# Mutating a nanobody against a Hyellaceae response regulator

The target was a two-component system response regulator from Hyellaceae, possibly a single domain of the full protein.

Target sequence: MKNLLIVEDSFIDLNNFIPLFLRKGFNVLITRSGAEALRIIENSPPDIILLDVILPDISGFNVCQRLKQKAATKNIPVVICSIRKSEIEQFWGLKIGANAYLTKPVGQENLVNTIDRLVA

The site comprised two helical stretches, Phe61 to Gln65 and Glu87 to Lys95, and loop residues from Val53 to Ser59 and Ile83 to Ser86. The binder was a 118-residue nanobody, numbered sequentially rather than by an antibody scheme.

Starting nanobody: QVQLQESGGGLVQAGGSLRLSCAASGSISSDDLMGWYRQAPGKEREFVAAINWNGAAGYADSVKGRFTISRDNAKNTVYLQMNSLKPEDTAVYYCAVVPTRTREDPYWGQGTQVTVSS

Co-folded model of the target and the binder:
């Protein structure tokens, strides 16, 4: 069973994502802030992270960059999924090491296929 | 609120250099991206370079190795040093600030013309 950490502040998006990934057999962990995400990851590294850019405390870009700069966490796949969709943001997300960048609204099939490919 | 003013454009011969400046008024978050885009006549606006508050920079492939983005945090200013200029670099260059923690659209400057003659 693979551990998926969802870092997402939107209850609407959480209500869509949680049942989807539970049906796919993931053990799903949830946090709504970047600082808490970093702490959780350090204590119990997940197999993959689904990460929003807009978070109440720090940008998801900052979270991703911190994870990719540390030897202990840099190999954990990070999928950014956010309403932030400008070309500069999508480029920047991948430049700092995100393994995929999906823009909301995202299709369930595209989201699941992206996660399955990276966790395999 | 952020207002952006570009400067430093002009006419230059191929192989030459120009340095663009973009002064920002207002507060810029450490999570915001600053960058440069360009738009040639009849083409869509394209990404050139971006830099974060910590100075980490990224470049489009077409300019990598020739252009350097930098920032002066004390002056709230971002620069684009453009070396080995080619006629294909001819465009209006726009400075942008991308607020990454909010739903706000990017802030854009008015643009500065760069013309590279062959």
């Amino acid at each position: 069973m693979k551990n998926l950490l969802i870092v997402e502040d939107s209850f609407i998006d959480l209500n869509n994502f949680i049942p989807l990934f539970l049906r796919k057999g993931f053990n799903v962990l949830i946090t709504r802030s970047g600082a808490e995400a970093l702490r959780i990851i350090e204590n119990s590294p997940p197999d993959i992270i689904l990460l929003d850019v807009i978070l109440p405390d720090i940008s998801g870009f900052n979270v991703c960059q911190r994870l990719k700069q540390k030897a202990a966490t840099k190999n954990i796949p990070v999928v950014i999924c956010s309403i932030r969709k400008s070309e500069i943001e999508q480029f920047w997300g991948l430049k700092i090491g995100a393994n995929a960048y999906l823009t909301k609204p995202v299709g369930q099939e595209n989201l699941v296929n992206t996660i399955d490919r990276l966790v395999a | 609120q952020v207002q952006l003013q570009e400067s430093g454009g002009g006419l230059v011969q191929a192989g030459g250099s120009l340095r663009l400046s973009c002064a920002a008024s207002g507060s810029i978050s450490s999570d915001d991206l600053m960058g440069w885009y360009r738009q040639a006549p009849g083409k869509e606006r394209e990404f050139v370079a971006a830099i974060n508050w910590n100075g980490a920079a990224g470049y489009a492939d077409s300019v990598k190795g020739r252009f350097t983005i930098s920032r002066d945090n004390a002056k709230n200013t971002v620069y684009l040093q453009m070396n080995s200029l080619k006629p294909e670099d001819t465009a209006v260059y726009y400075c942008a600030v991308v607020p990454t923690r909010t739903r706000e659209d990017p802030y854009w400057g008015q643009g500065t013309q760069v013309t590279v003659s062959s």

All structures and outcomes reflect a computational model's view of the interface, and none was measured in a laboratory. Each mutation was made on the current lead, initially the starting nanobody, which could not be placed reliably on the target.

## Round 1: R101Y

The complex bearing R101Y was predicted to be looser than that of the current lead. This CDR3 mutation exchanged a flexible, positive side chain for an aromatic ring. Neither version had a dependable binding mode, so no contact could explain the decline.

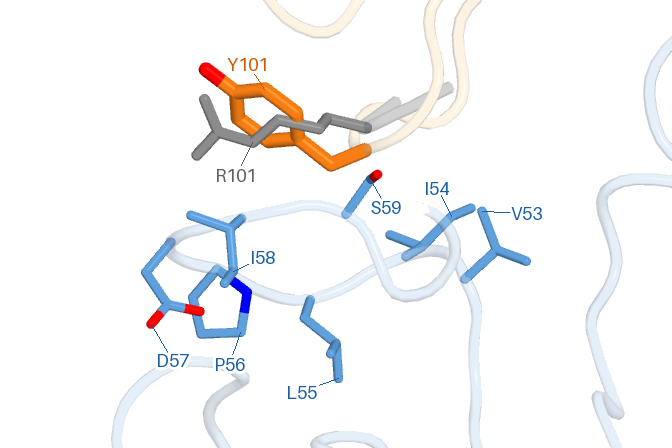
R101Y beside target residues Val53 to Ser59, with the old side chain gray, the new one orange and the target's residues blue. In every panel, a dashed line is a polar contact in that particular model; the text counts only contacts that most of the models share.

## Round 2: D31N

No effect on affinity was expected from D31N. With the negative charge removed, CDR1 residue Asn31 lay against target Ser59 and hydrogen-bonded to its backbone and to target Asn62. These contacts brought no overall advantage, and Asp31 stayed.

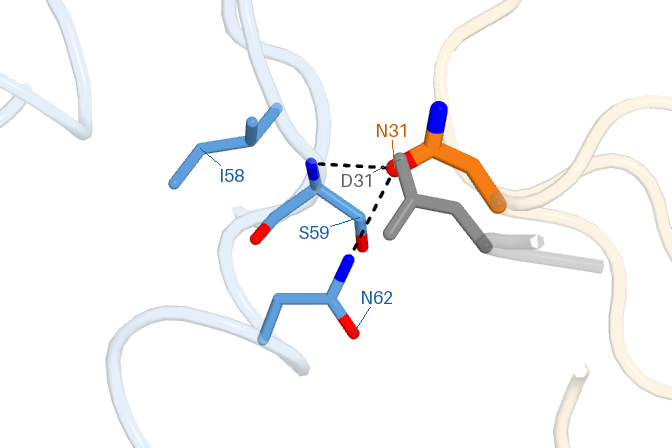
D31N with target Ile58, Ser59 and Asn62.

## Round 3: T100R

The T100R mutant looked like a step backward in the prediction. A long, charged arginine may have been hard to accommodate at this CDR3 position, although the binder's placement was uncertain both before and after.

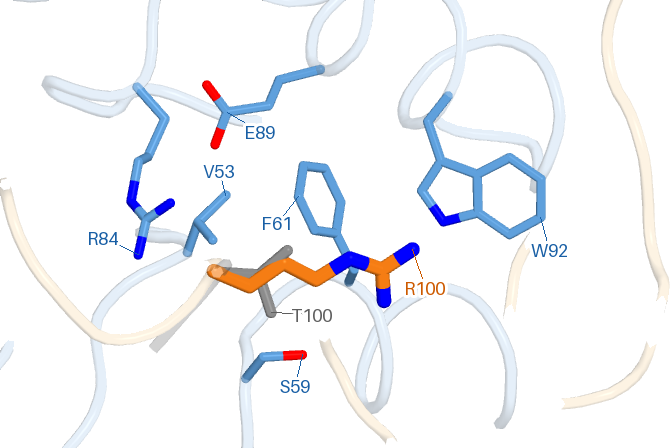
T100R with target residues including Ser59, Phe61 and Arg84.

## Round 4: L33H

Built from the current lead, the L33H variant was predicted to bind neither more nor less strongly. In CDR1, His33 rested against target Phe61, Ile88 and Trp92. Its ring plausibly served this nonpolar patch about as well as leucine, which was retained.

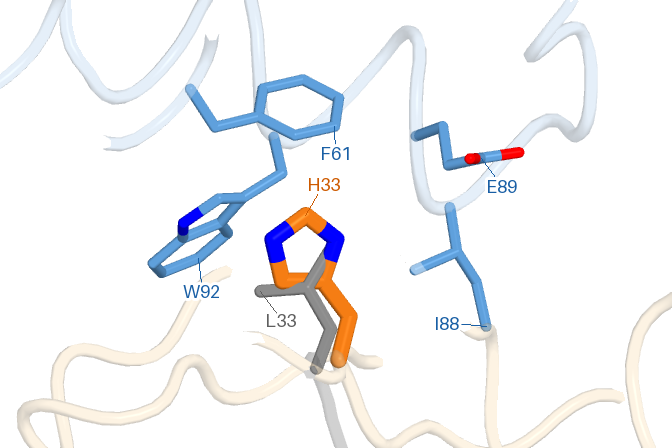
L33H with target Phe61, Ile88, Glu89 and Trp92.

## Round 5: T102G

The modelled interface for T102G was worse than that of the current lead. Glycine removed the side chain and may have made CDR3 too flexible, but there was no reliable structure to confirm this.

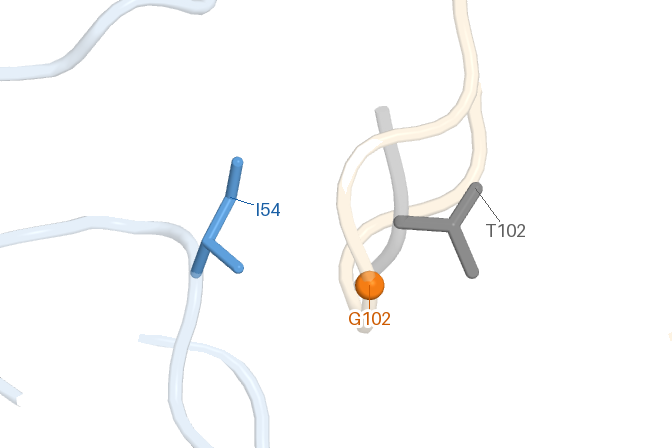
T102G with target Ile54.

## Round 6: L33T

With L33T, the predicted complex was looser than the current lead's, and its geometry remained unsettled. Since histidine had been tolerated at this CDR1 position, threonine was perhaps too short to reach the target's nonpolar patch.

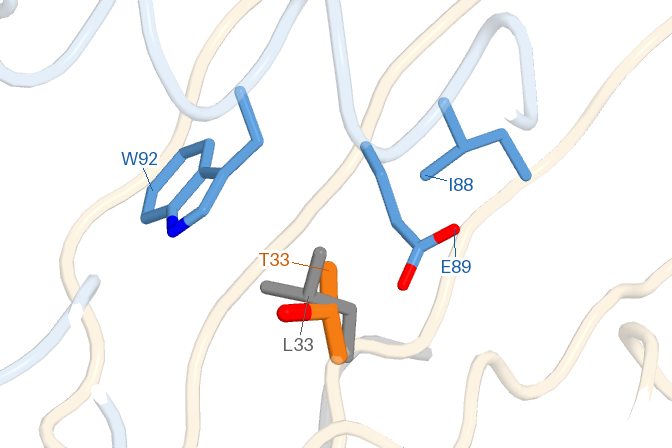
L33T with target Ile88, Glu89 and Trp92.

## Round 7: T102Y

The computed effect of T102Y on affinity was detrimental, again without a trustworthy binding mode. Both removing and enlarging this CDR3 side chain had now fared worse, suggesting that threonine's compact, branched shape suited the loop.

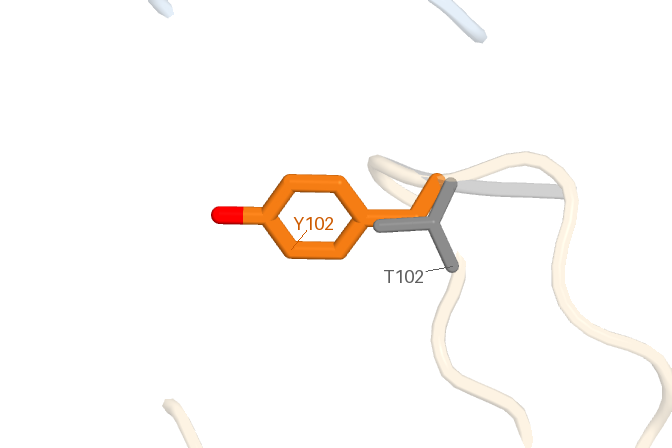
T102Y, with no target residue close enough to be drawn.

## Round 8: R103S

R103S appeared to be a setback for predicted binding. Serine shortened this CDR3 side chain and removed its charge, but the placement was too uncertain to show which mattered. The starting nanobody remained the current lead.

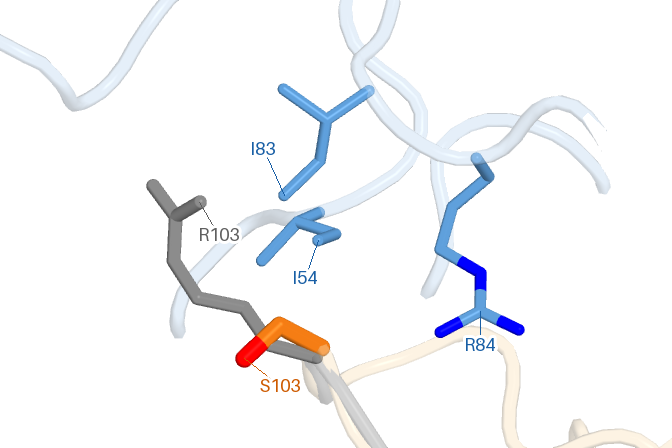
R103S with target Ile54, Ile83 and Arg84.

## Round 9: P99K

The P99K variant was predicted to be a stronger binder than its parent, and it became the current lead. The nanobody now adopted a defined position, yet Lys99 in CDR3 only grazed target Arg84. So faint a contact hardly explained the gain; releasing proline's backbone constraint may have let the loop settle.

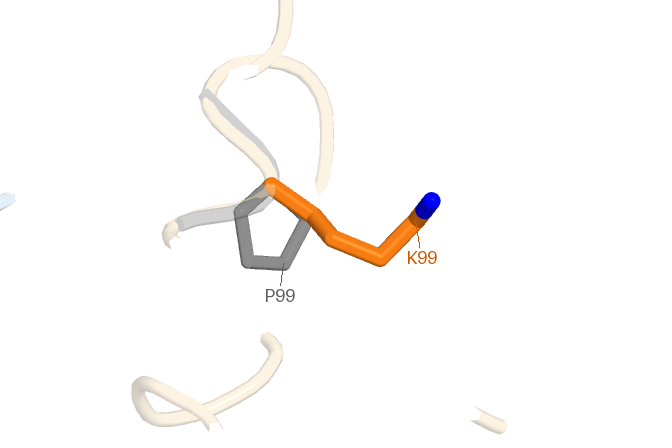
P99K, with no target residue near enough to appear.

## Round 10: K99Y

The computed interface for K99Y was about as good as the current lead's. Tyr99 likewise only brushed target Arg84, while binder Thr100 lost its hydrogen bond to target Ser59. The similar showing of two such different side chains supported the idea that losing proline was what had mattered. Lys99 was kept.

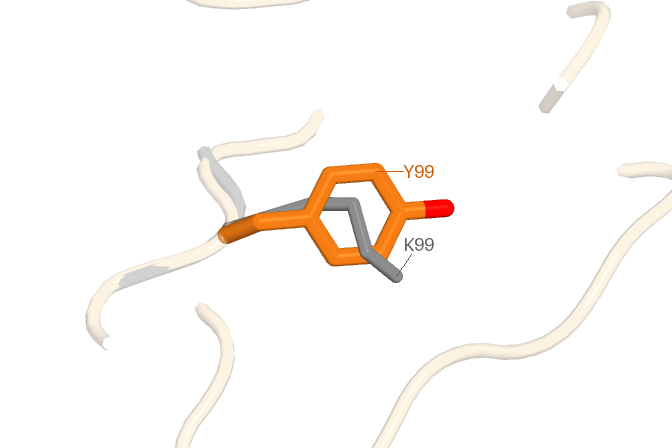
K99Y, with no target residue within drawing range.

## Round 11: E104D

The complex bearing E104D was predicted to be about as tight as the current lead's. Both CDR3 residues hydrogen-bonded to target Arg84 through their own backbone, which probably made side-chain length unimportant. Glu104 stayed.

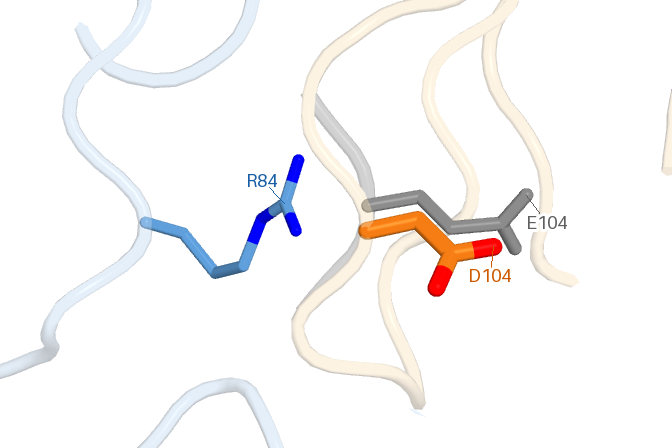
E104D with target Arg84.

## Round 12: A57S

No change in affinity was expected from A57S. In CDR2, alanine and serine made the same backbone hydrogen bond to target Lys95. The added hydroxyl found no evident partner and was not carried forward.

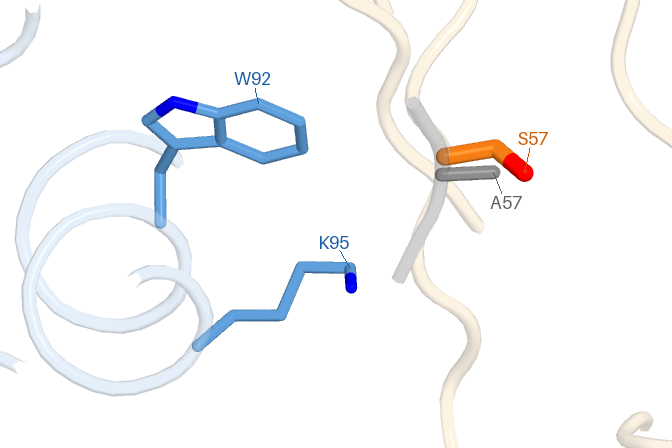
A57S with target Trp92 and Lys95.

## Round 13: P106R

The P106R mutant looked like a large step backward in the model. Pro106 in CDR3 had only skimmed target Ser86, yet with arginine the nanobody could no longer be placed reliably. The lost contact seemed too small to account for this. Proline may have held the loop in shape, or arginine's bulk and charge may have disturbed it.

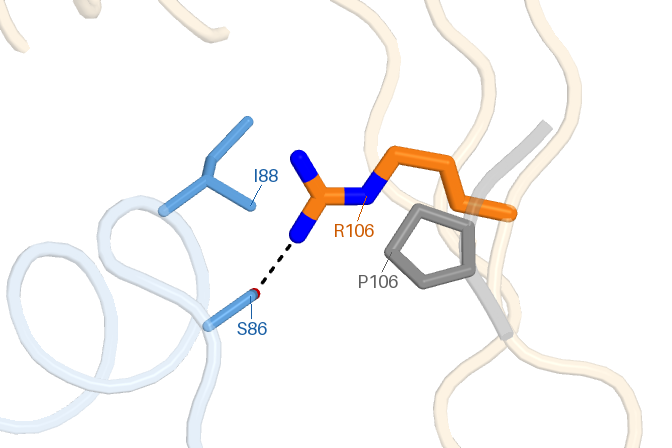
P106R with target Ser86 and Ile88.

## Round 14: T100P

Made from the P99K design, the T100P variant was predicted to be a far stronger binder and became the current lead. Thr100 had hydrogen-bonded to target Ser59 and lain against target Phe61; proline kept only the latter contact. Meanwhile, binder Asp31 gained a hydrogen bond to Ser59, and binder Leu33 came against Phe61.

Proline's nonpolar ring suits an aromatic neighbour, and it may also have stiffened CDR3 in a shape that let CDR1 approach. Together with the earlier arginine result, this suggested a preference for a compact residue here.

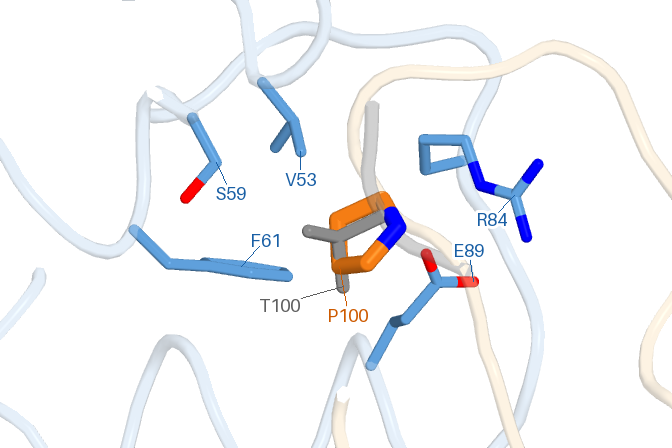
T100P with target residues including Val53, Ser59 and Phe61.

## Round 15: A56D

The modelled interface for A56D was better than that of the current lead, which it replaced. In CDR2, Asp56 preserved alanine's contact with target Trp92 and added a hydrogen bond to target Gln65, whose amide is a natural donor to a carboxylate. This apparently outweighed the loss of the backbone hydrogen bond from binder Ala57 to target Lys95.

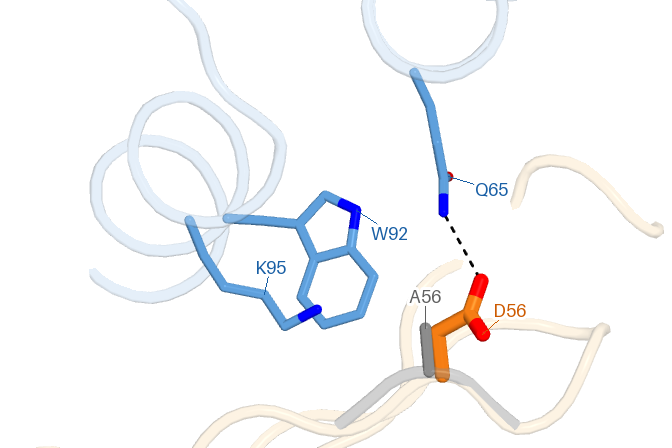
A56D with target Gln65, Trp92 and Lys95.

## Round 16: A57S

Retested on the new lead, A57S gave a complex predicted to be neither tighter nor looser. Either residue now made only marginal contact with target Trp92 and Lys95, probably leaving the hydroxyl little to do. Ala57 was retained.

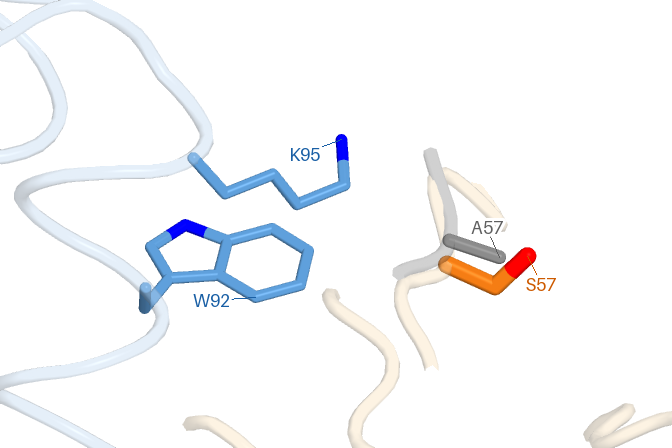
A57S on the later design, with target Trp92 and Lys95.

## Round 17: E104D

The expected effect of E104D on affinity was again negligible. The backbone hydrogen bond to target Arg84 persisted with either acidic residue, and Glu104 was kept.

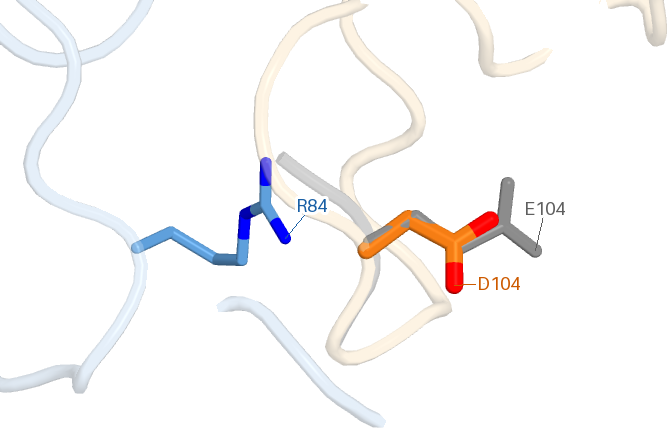
E104D on the later design, with target Arg84.

## The A56D/P99K/T100P design

The best design carried A56D/P99K/T100P. It was predicted to bind far better than the starting nanobody, and its interface was modelled with confidence.

Final nanobody: QVQLQESGGGLVQAGGSLRLSCAASGSISSDDLMGWYRQAPGKEREFVAAINWNGDAGYADSVKGRFTISRDNAKNTVYLQMNSLKPEDTAVYYCAVVKPRTREDPYWGQGTQVTVSS

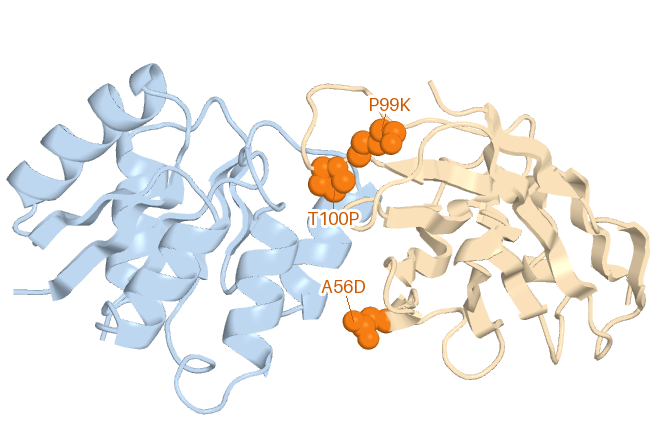
The whole final complex, with the target pale blue, the binder pale orange and the side chains that differ from the start as orange spheres.

## What the predictions favored

The predictions favored nonpolar and aromatic side chains over the target's helical face. Binder Leu33 contacted Phe61, Ile88 and Trp92, while Pro100 also lay against Phe61. Framework residues Tyr37 and Phe47 covered Glu87 and Ile88, with Phe47 reaching Phe91. Binder Ala50 met Trp92, and Val98 met Ile88 and Glu89. Of these binder positions, only 33 and 100 were varied, favoring a fairly large side chain and a compact ring, respectively.

Around this core, the modelled interface relied on hydrogen-bonding groups. Binder Asp31 engaged target Ser59 and Asn62, and binder Asn52 and Asp56 engaged target Gln65. In CDR3, Arg101 bonded to the target backbone from Leu55 to Asp57, which tyrosine could hardly reproduce, and Arg103 rested on target Ile83. The backbones of binder Thr102 and Glu104 held target Arg84.

The predictions disfavored proline at binder position 99 and, strongly, arginine in place of Pro106. They also weighed against L33T, T100R, R101Y, T102G, T102Y and R103S, although these were tested only on the uncertainly placed starting design. Conservative changes at positions 31, 57 and 104 offered no predicted gain.